Designing a minibinder against a HalOD1 output domain-containing protein

The starting design is an 86-residue helical minibinder that lays its fourth helix against a HalOD1 output domain-containing protein, with support from its other helices and a loop.

Target sequence, possibly one domain of the protein: MCTQSHAAGDETGYDPTTGTYHATFEPTAPDDSVVVAIVTAVATATNRSVTALEPLYWTVDAESLAVLLASSPTDPIEVAFTYEDCRVTVSSHGTVVVDPSE

Starting binder: QSESDPEWIKEALKKFFEKYDIDYTEEEVEEMFNIIIDFFKDGRPGSGGFEELRERLSSMSESALLVLALFISRYGKPAARALRRA

The predicted pose of the binder on its target:
């Protein structure tokens, strides 16, 4: 079990080697878990509350993203975009990586 | 045809709150629905995201506001699309 929690961020971990924030989601069902992972990781990375962020749908169609990631492709898929001045990378393996150095 | 507000948005909001175990009253749902409709019609990129909505919904718990923010991020594209047909 990871013990490097950043005070209150249980779902989002910080990697000091790369300076990035990491979250996980369940990729096998096209539901809202990917949205939760992205938004909460970006909130943590920017030290803002989720309710202070602009809605994700202004940047990416979350429904389409969830369907694509849940399609279970033979090769893993990664989708990358900029949201709240962070570079966000989401994988079909259920990982979200947020790089706030933008 | 001002009554073209999609009923599915209100129903989806209720189901979303139920999924995350947020209690609500019908009055609360109606208030949230009306404010969300205004947001989708008037909101623009860079306008401060959910913070303005939060002020209008000051009677809601922080948990409910969080779930609402997630709902907007998850369903905002199809909801905004549906509303432009009104």
């Amino acid at each position: 079990m990871c013990t490097q929690s950043h005070a209150a961020g249980d779902e989002t971990g910080y990697d000091p080697t790369t300076g990035t924030y990491h979250a996980t989601f369940e990729p096998t069902a096209p539901d809202d878990s990917v949205v939760v992972a992205i938004v909460t990781a970006v909130a943590t990375a920017t030290n803002r509350s989720v309710t202070a962020l602009e809605p994700l749908y202004w940047t990416v169609d979350a429904e389409s993203l969830a369907v694509l990631l849940a399609s279970s492709p033979t090769d893993p898929i990664e989708v990358a975009f900029t949201y709240e001045d962070c570079r966000v990378t989401v994988s079909s393996h259920g990982t979200v990586v947020v790089d706030p150095s933008e | 045809q001002s009554e073209s507000d999609p009923e599915w948005i209100k129903e989806a909001l209720k189901k979303f709150f139920e999924k995350y175990d947020i209690d609500y009253t019908e009055e609360e749902v109606e208030e949230m629905f009306n404010i969300i409709i205004d947001f989708f019609k008037d909101g623009r990129p860079g306008s401060g995201g959910f913070e303005e909505l939060r002020e209008r919904l000051s009677s809601m718990s922080e948990s409910a506001l969080l779930v609402l923010a997630l709902f907007i991020s998850r369903y905002g594209k199809p909801a905004a699309r549906a509303l432009r047909r009104a």

On the binder's helix 4, L66, A69 and L70 cover target V36, V39, V50 and T51, while I72 meets target P55 and Y57. Binder S73 hydrogen-bonds to the backbone of target L56, and binder R74 lies against target D32, V35 and E63. To either side, binder F16, K19 and Y20 gather around target D32, and binder F39, F40 and P45 flank the target's aromatic pair, Y57 and W58.

Nothing here is measured in a lab: both structures and outcomes are computer predictions.

1. What does Y20F/S73G do to the starting binder? Predicted binding is greatly reduced, and no reliable bound arrangement emerges. Each mutation removes a hydroxyl from a hydrogen-bonding residue, Y20 at target D32 and S73 at the target L56 backbone. Glycine may also loosen helix 4, but the two effects cannot be separated.

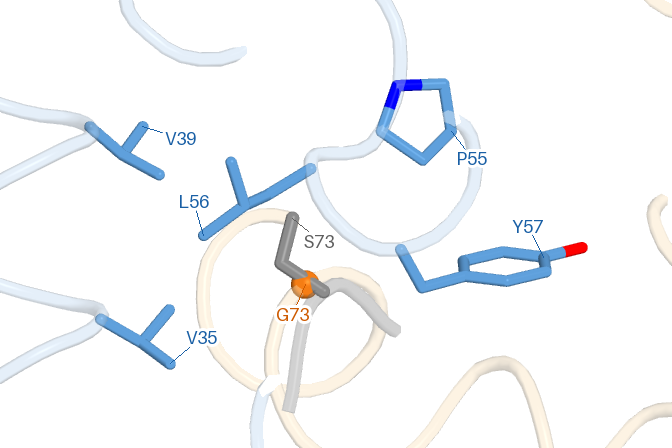
S73G near target V35, V39, P55, L56 and Y57, with the old side chain gray, the new one orange and target residues blue. Here and below, any dashes link polar atoms that lie close in one sampled model; some don't hold up in repeat predictions, and the text doesn't count them.

2. How does Y20R/F40L/R44Q compare with the start? It is a predicted loss. Despite its positive charge, binder R20 gives up tyrosine's hold on target D32 and only grazes V36. Binder L40 still rests on target Y57, and position 44 remains marginal to target W58, so position 20 shows the clearest change.

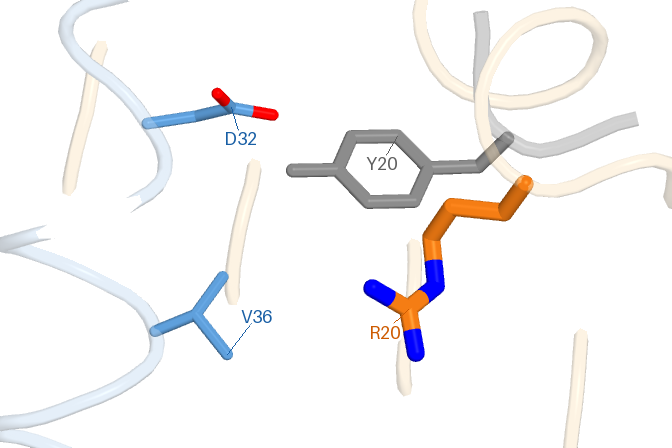
Y20R with target D32 and V36.

3. What follows from F40I/S73F? Predicted binding is reduced. Binder F73 spreads across target V35, V39, V50, E54, P55 and L56 but forfeits the backbone hydrogen bond. Binder I40 hardly reaches target Y57, and binder L70 leaves target V39. A small hydrogen-bond donor may suit position 73 better than broad hydrophobic coverage.

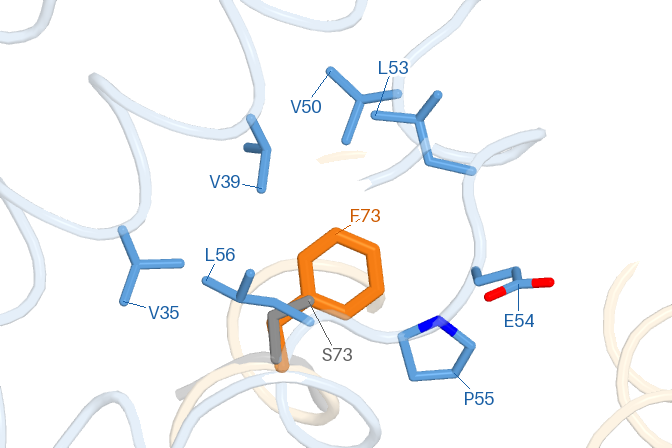
S73F among target V35, V39, V50 and L53 through L56.

4. How does P45F/F50S/K77R fare? It brings a predicted loss. Binder R77 forms a salt bridge with target D61, and binder K19 gains one with target D31. However, binder positions 39 and 45 let go of target W58, position 50 of T51, and position 77 of Y57. The new charge pairs apparently fail to repay the lost packing.

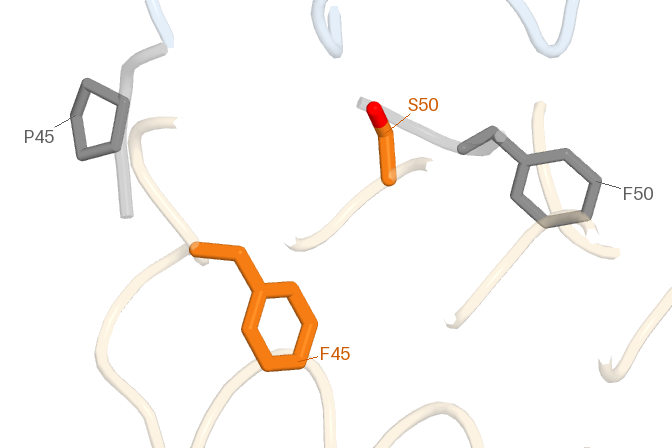
F50S and P45F, with the old binder laid onto the new pose.

5. What is the effect of E51D/I72F? Predicted binding is reduced. Binder I72 nestles against target P55 and Y57, whereas the larger F72 only skims them, and the shorter D51 loses a faint touch on target A52. Binder Y20, F39 and L70 also shed packing, suggesting that the ring disturbs how the binder sits.

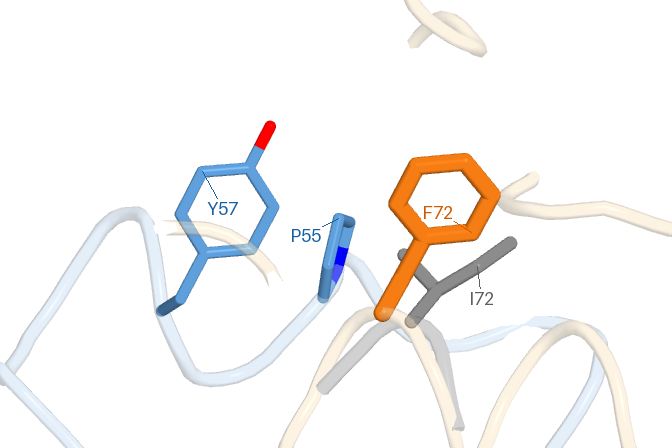
I72F beside target P55 and Y57.

6. What happens with P45V/G49S/L66N? Predicted binding is essentially unchanged, so the start remains the current lead. Binder V45 preserves proline's contact with target W58, but binder S49 and F39 lose theirs, and polar N66 only brushes target V50 and T51. The contacts do not explain why these losses cost so little.

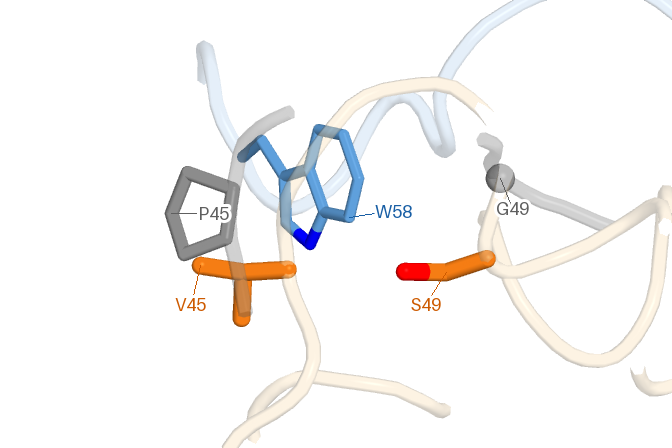
P45V and G49S near target W58, with the old binder laid onto the new pose.

7. Where does F16Y/L65M/G76A leave the design? It suffers a large predicted loss and can no longer be placed confidently on the target. Beforehand, binder F16 lies against target D32, while binder L65 and G76 lightly touch target T51 and Y57, respectively. An added hydroxyl, a longer chain or an extra methyl could crowd these sites, but none is tested alone.

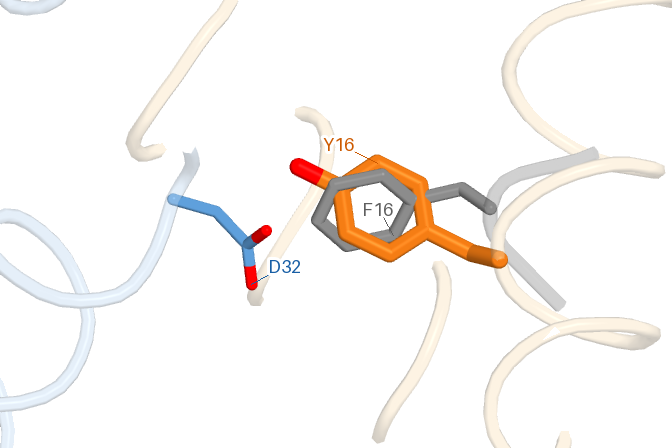
F16Y near target D32, with the variant laid onto the earlier design's pose.

8. What comes of G48F/L65W? Predicted binding is sharply reduced, with no dependable model of the complex. Large rings replace binder G48, which has no stable target contact, and L65, at the edge of target T51. Either might obstruct docking or upset the binder's own fold.

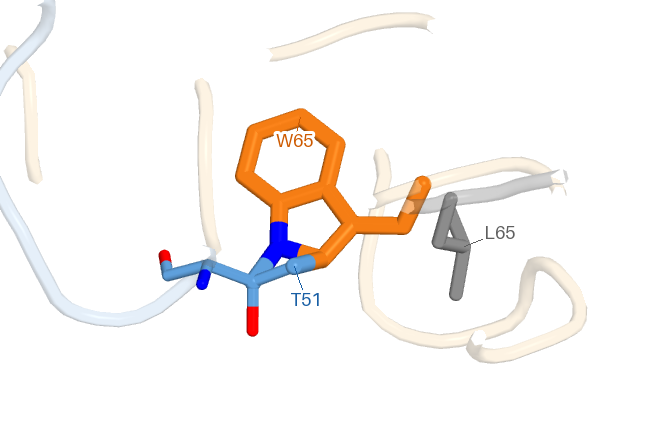
L65W beside target T51.

9. How does the design respond to F50Y/K77G? Predicted binding is improved, making this the current lead. Binder position 50 moves from target T51 to P55 and W58, whose rings are plausible partners for tyrosine, and binder L66 picks up T51. G77 gives up target D61 and most contact with Y57. Binder Y20 also releases target D32, so that hydrogen bond appears dispensable here.

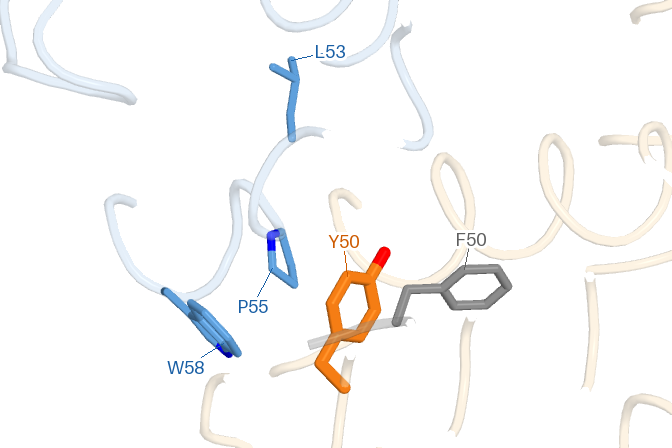
F50Y with target L53, P55 and W58, with the old binder laid onto the new pose.

10. What does Y20N/E28Q/R74A do to this new lead? It gives a predicted loss. Binder R74 stretches along target D32, V35 and E63 and pairs its charge with E63, whereas alanine retains only V35. Binder Y20 is already marginal and position 28 has no lasting target contact, so removing arginine from this acidic patch is the likeliest cause.

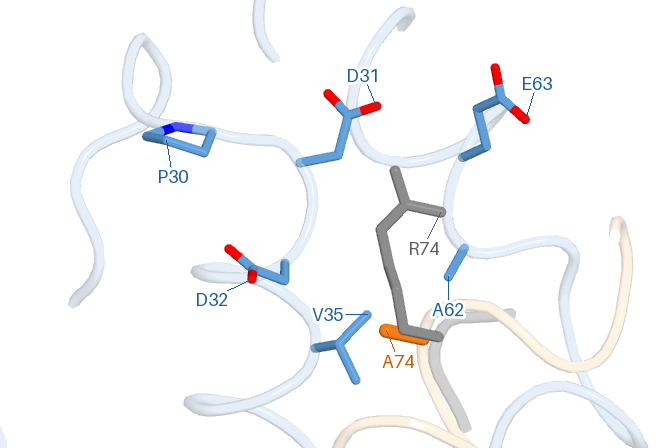
R74A among target P30, D31, D32, V35, A62 and E63.

11. What results from G46D/S47P/A80E? There is a predicted gain, and all three mutations carry forward. Binder E80 hydrogen-bonds to target Y57, which alanine does not reach. P47 lies against target W58 as serine does, and position 46 still only grazes it. Binder F40 also settles on target Y57, and binder R74 bonds to the target P30 backbone, so several changes may contribute.

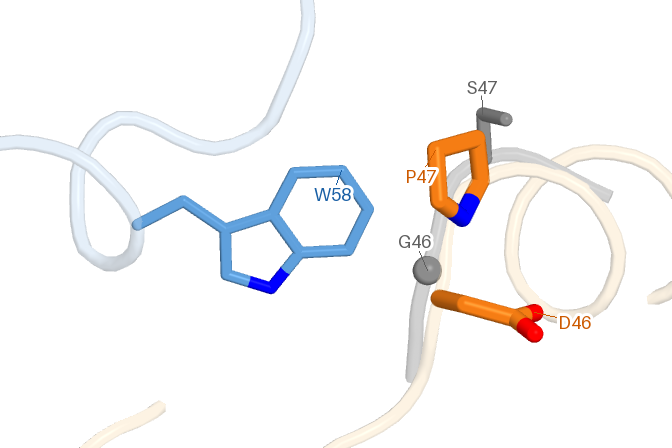
S47P and G46D beside target W58.

12. How does D46A/G76D turn out? Predicted binding is greatly reduced. Binder D76 presses on target Y57 and hydrogen-bonds to W58, yet binder F40, A46 and P47 all lose contact with that aromatic pair. Together with trial 7, this suggests that position 76 has little room for a side chain, although neither trial isolates it.

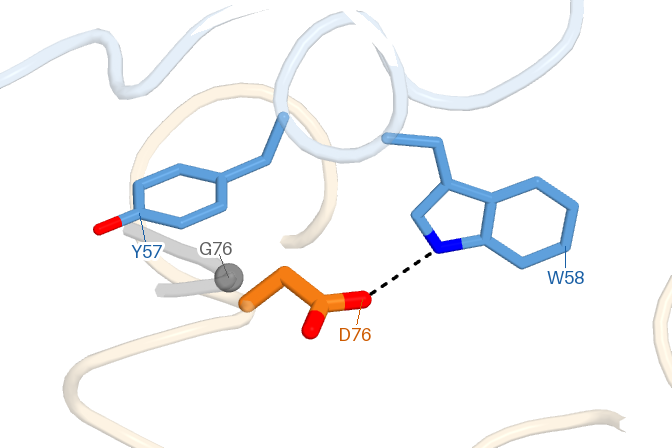
G76D with target Y57 and W58.

13. What about K19R/I72V? Predicted binding is improved, and the variant becomes the current lead. Binder R19 keeps the salt bridge to target D32 and shifts its packing to S33 and V36. V72 still fits against target P55 and Y57, though binder F40 leaves Y57. Arginine's reach may help, as may less bulk at 72, consistent with trial 5.

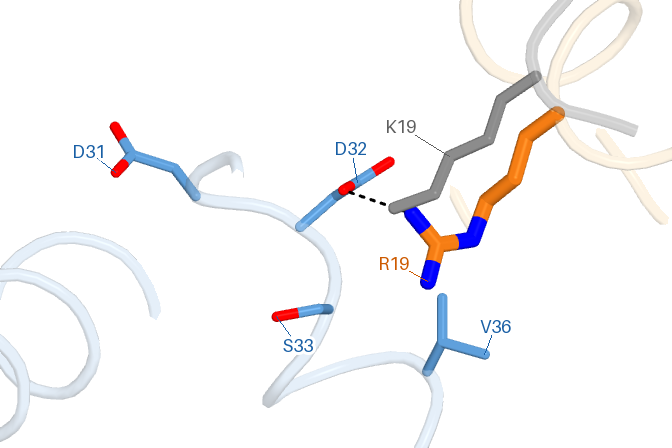
K19R near target D31, D32, S33 and V36.

14. Does R44P/P45H alter the prediction? Predicted binding is about the same, and neither mutation is kept. The binder loop engages more closely, with the P44 backbone bonding to target W58 and H45 resting on target Y57 and W58. At target D32, binder R74 and Y75 form polar links while R19 loses its salt bridge. These exchanges may cancel out.

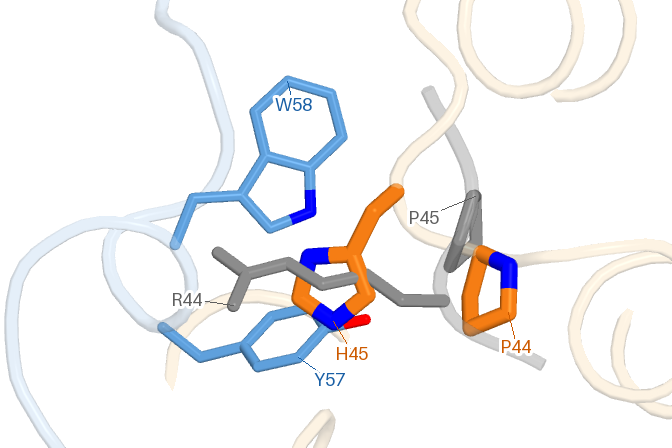
R44P and P45H beside target Y57 and W58.

15. How does N34H/V67A compare with the current lead? It is a large predicted loss. Neither binder position holds the target before or after, so the effect is probably indirect, perhaps through looser packing within the binder. Binder R19 withdraws from target S33 and V36, and binder L66 from target T51, although F40 and L70 gain contacts.

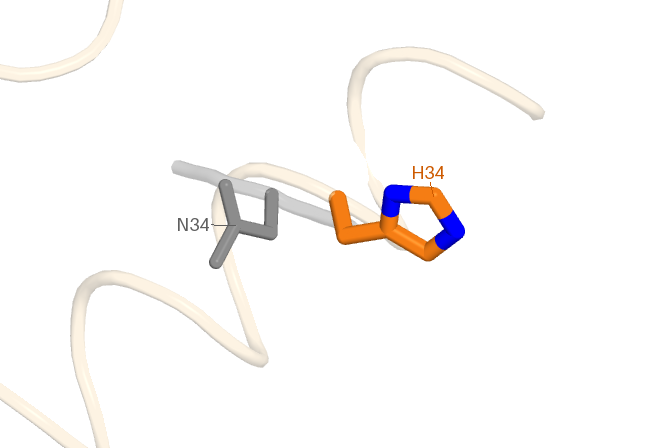
N34H, with no target residue close enough to draw.

16. What does R44P/S58R/P78K yield? Predicted binding is effectively unchanged, and the current lead stays. Binder position 44 loses only faint contact with target Y57 and W58, and position 58 remains off the interface. K78 touches target E63 less than proline does, suggesting that this contact matters little.

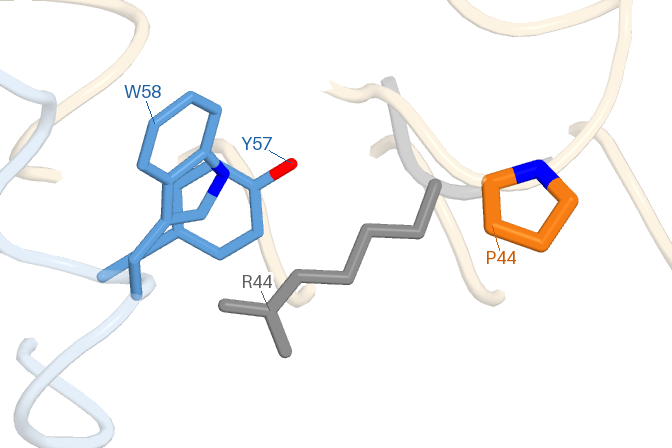
R44P near target Y57 and W58.

17. What is the outcome of D46N/L65N/R81E? Predicted binding is strongly reduced. Binder N46 still brushes target W58, N65 still meets target T51, and position 81 stays unengaged, while binder R19 slips from target S33 and V36. The contacts hardly explain so large a drop. Asparagine may weaken helix 4, or E81 may be repelled by the acidic target.

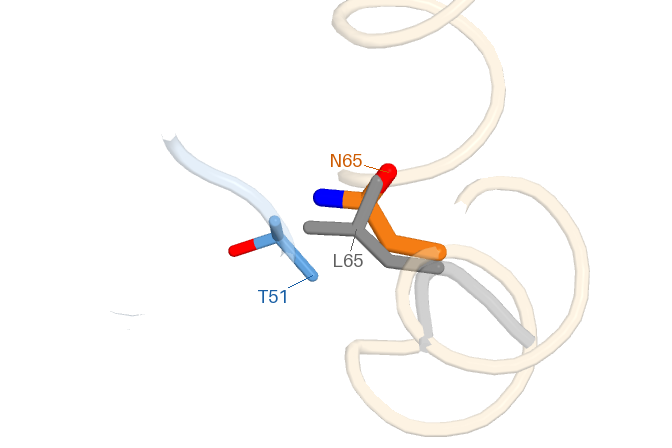
L65N beside target T51.

The best design overall comes from trial 13 and carries K19R/G46D/S47P/F50Y/I72V/K77G/A80E. Its predicted binding is greatly improved over the start, and its interface is modelled with confidence.

Final binder: QSESDPEWIKEALKKFFERYDIDYTEEEVEEMFNIIIDFFKDGRPDPGGYEELRERLSSMSESALLVLALFVSRYGGPAERALRRA

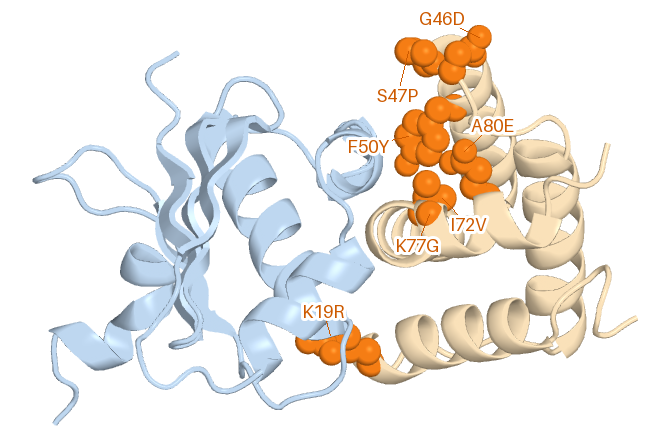
The final complex, with the target pale blue, the binder pale orange and side chains that differ from the start as orange spheres.

The predictions favor a binder whose helix 4 carries the interface with modestly sized side chains: nonpolar L65, L66 and A69 over target V50 and T51, compact V72 against target P55 and Y57, and S73 bonding to the target L56 backbone. They favor arginines at binder positions 19 and 74, facing the acidic region of target D31, D32 and E63, with binder F16 alongside. Around target W58, they favor the rings of binder P47 and Y50. Binder D46, G77 and E80 accompany predicted gains, though none holds a firm contact in the final model.

Because every trial combines mutations, these preferences are inferences. The predictions argue against aromatic bulk at binder positions 72 and 73, removing the S73 hydroxyl, trimming R74, adding a side chain at G76 and replacing L65. They also advise care with positions that never touch the target, since changes there can accompany a large predicted loss.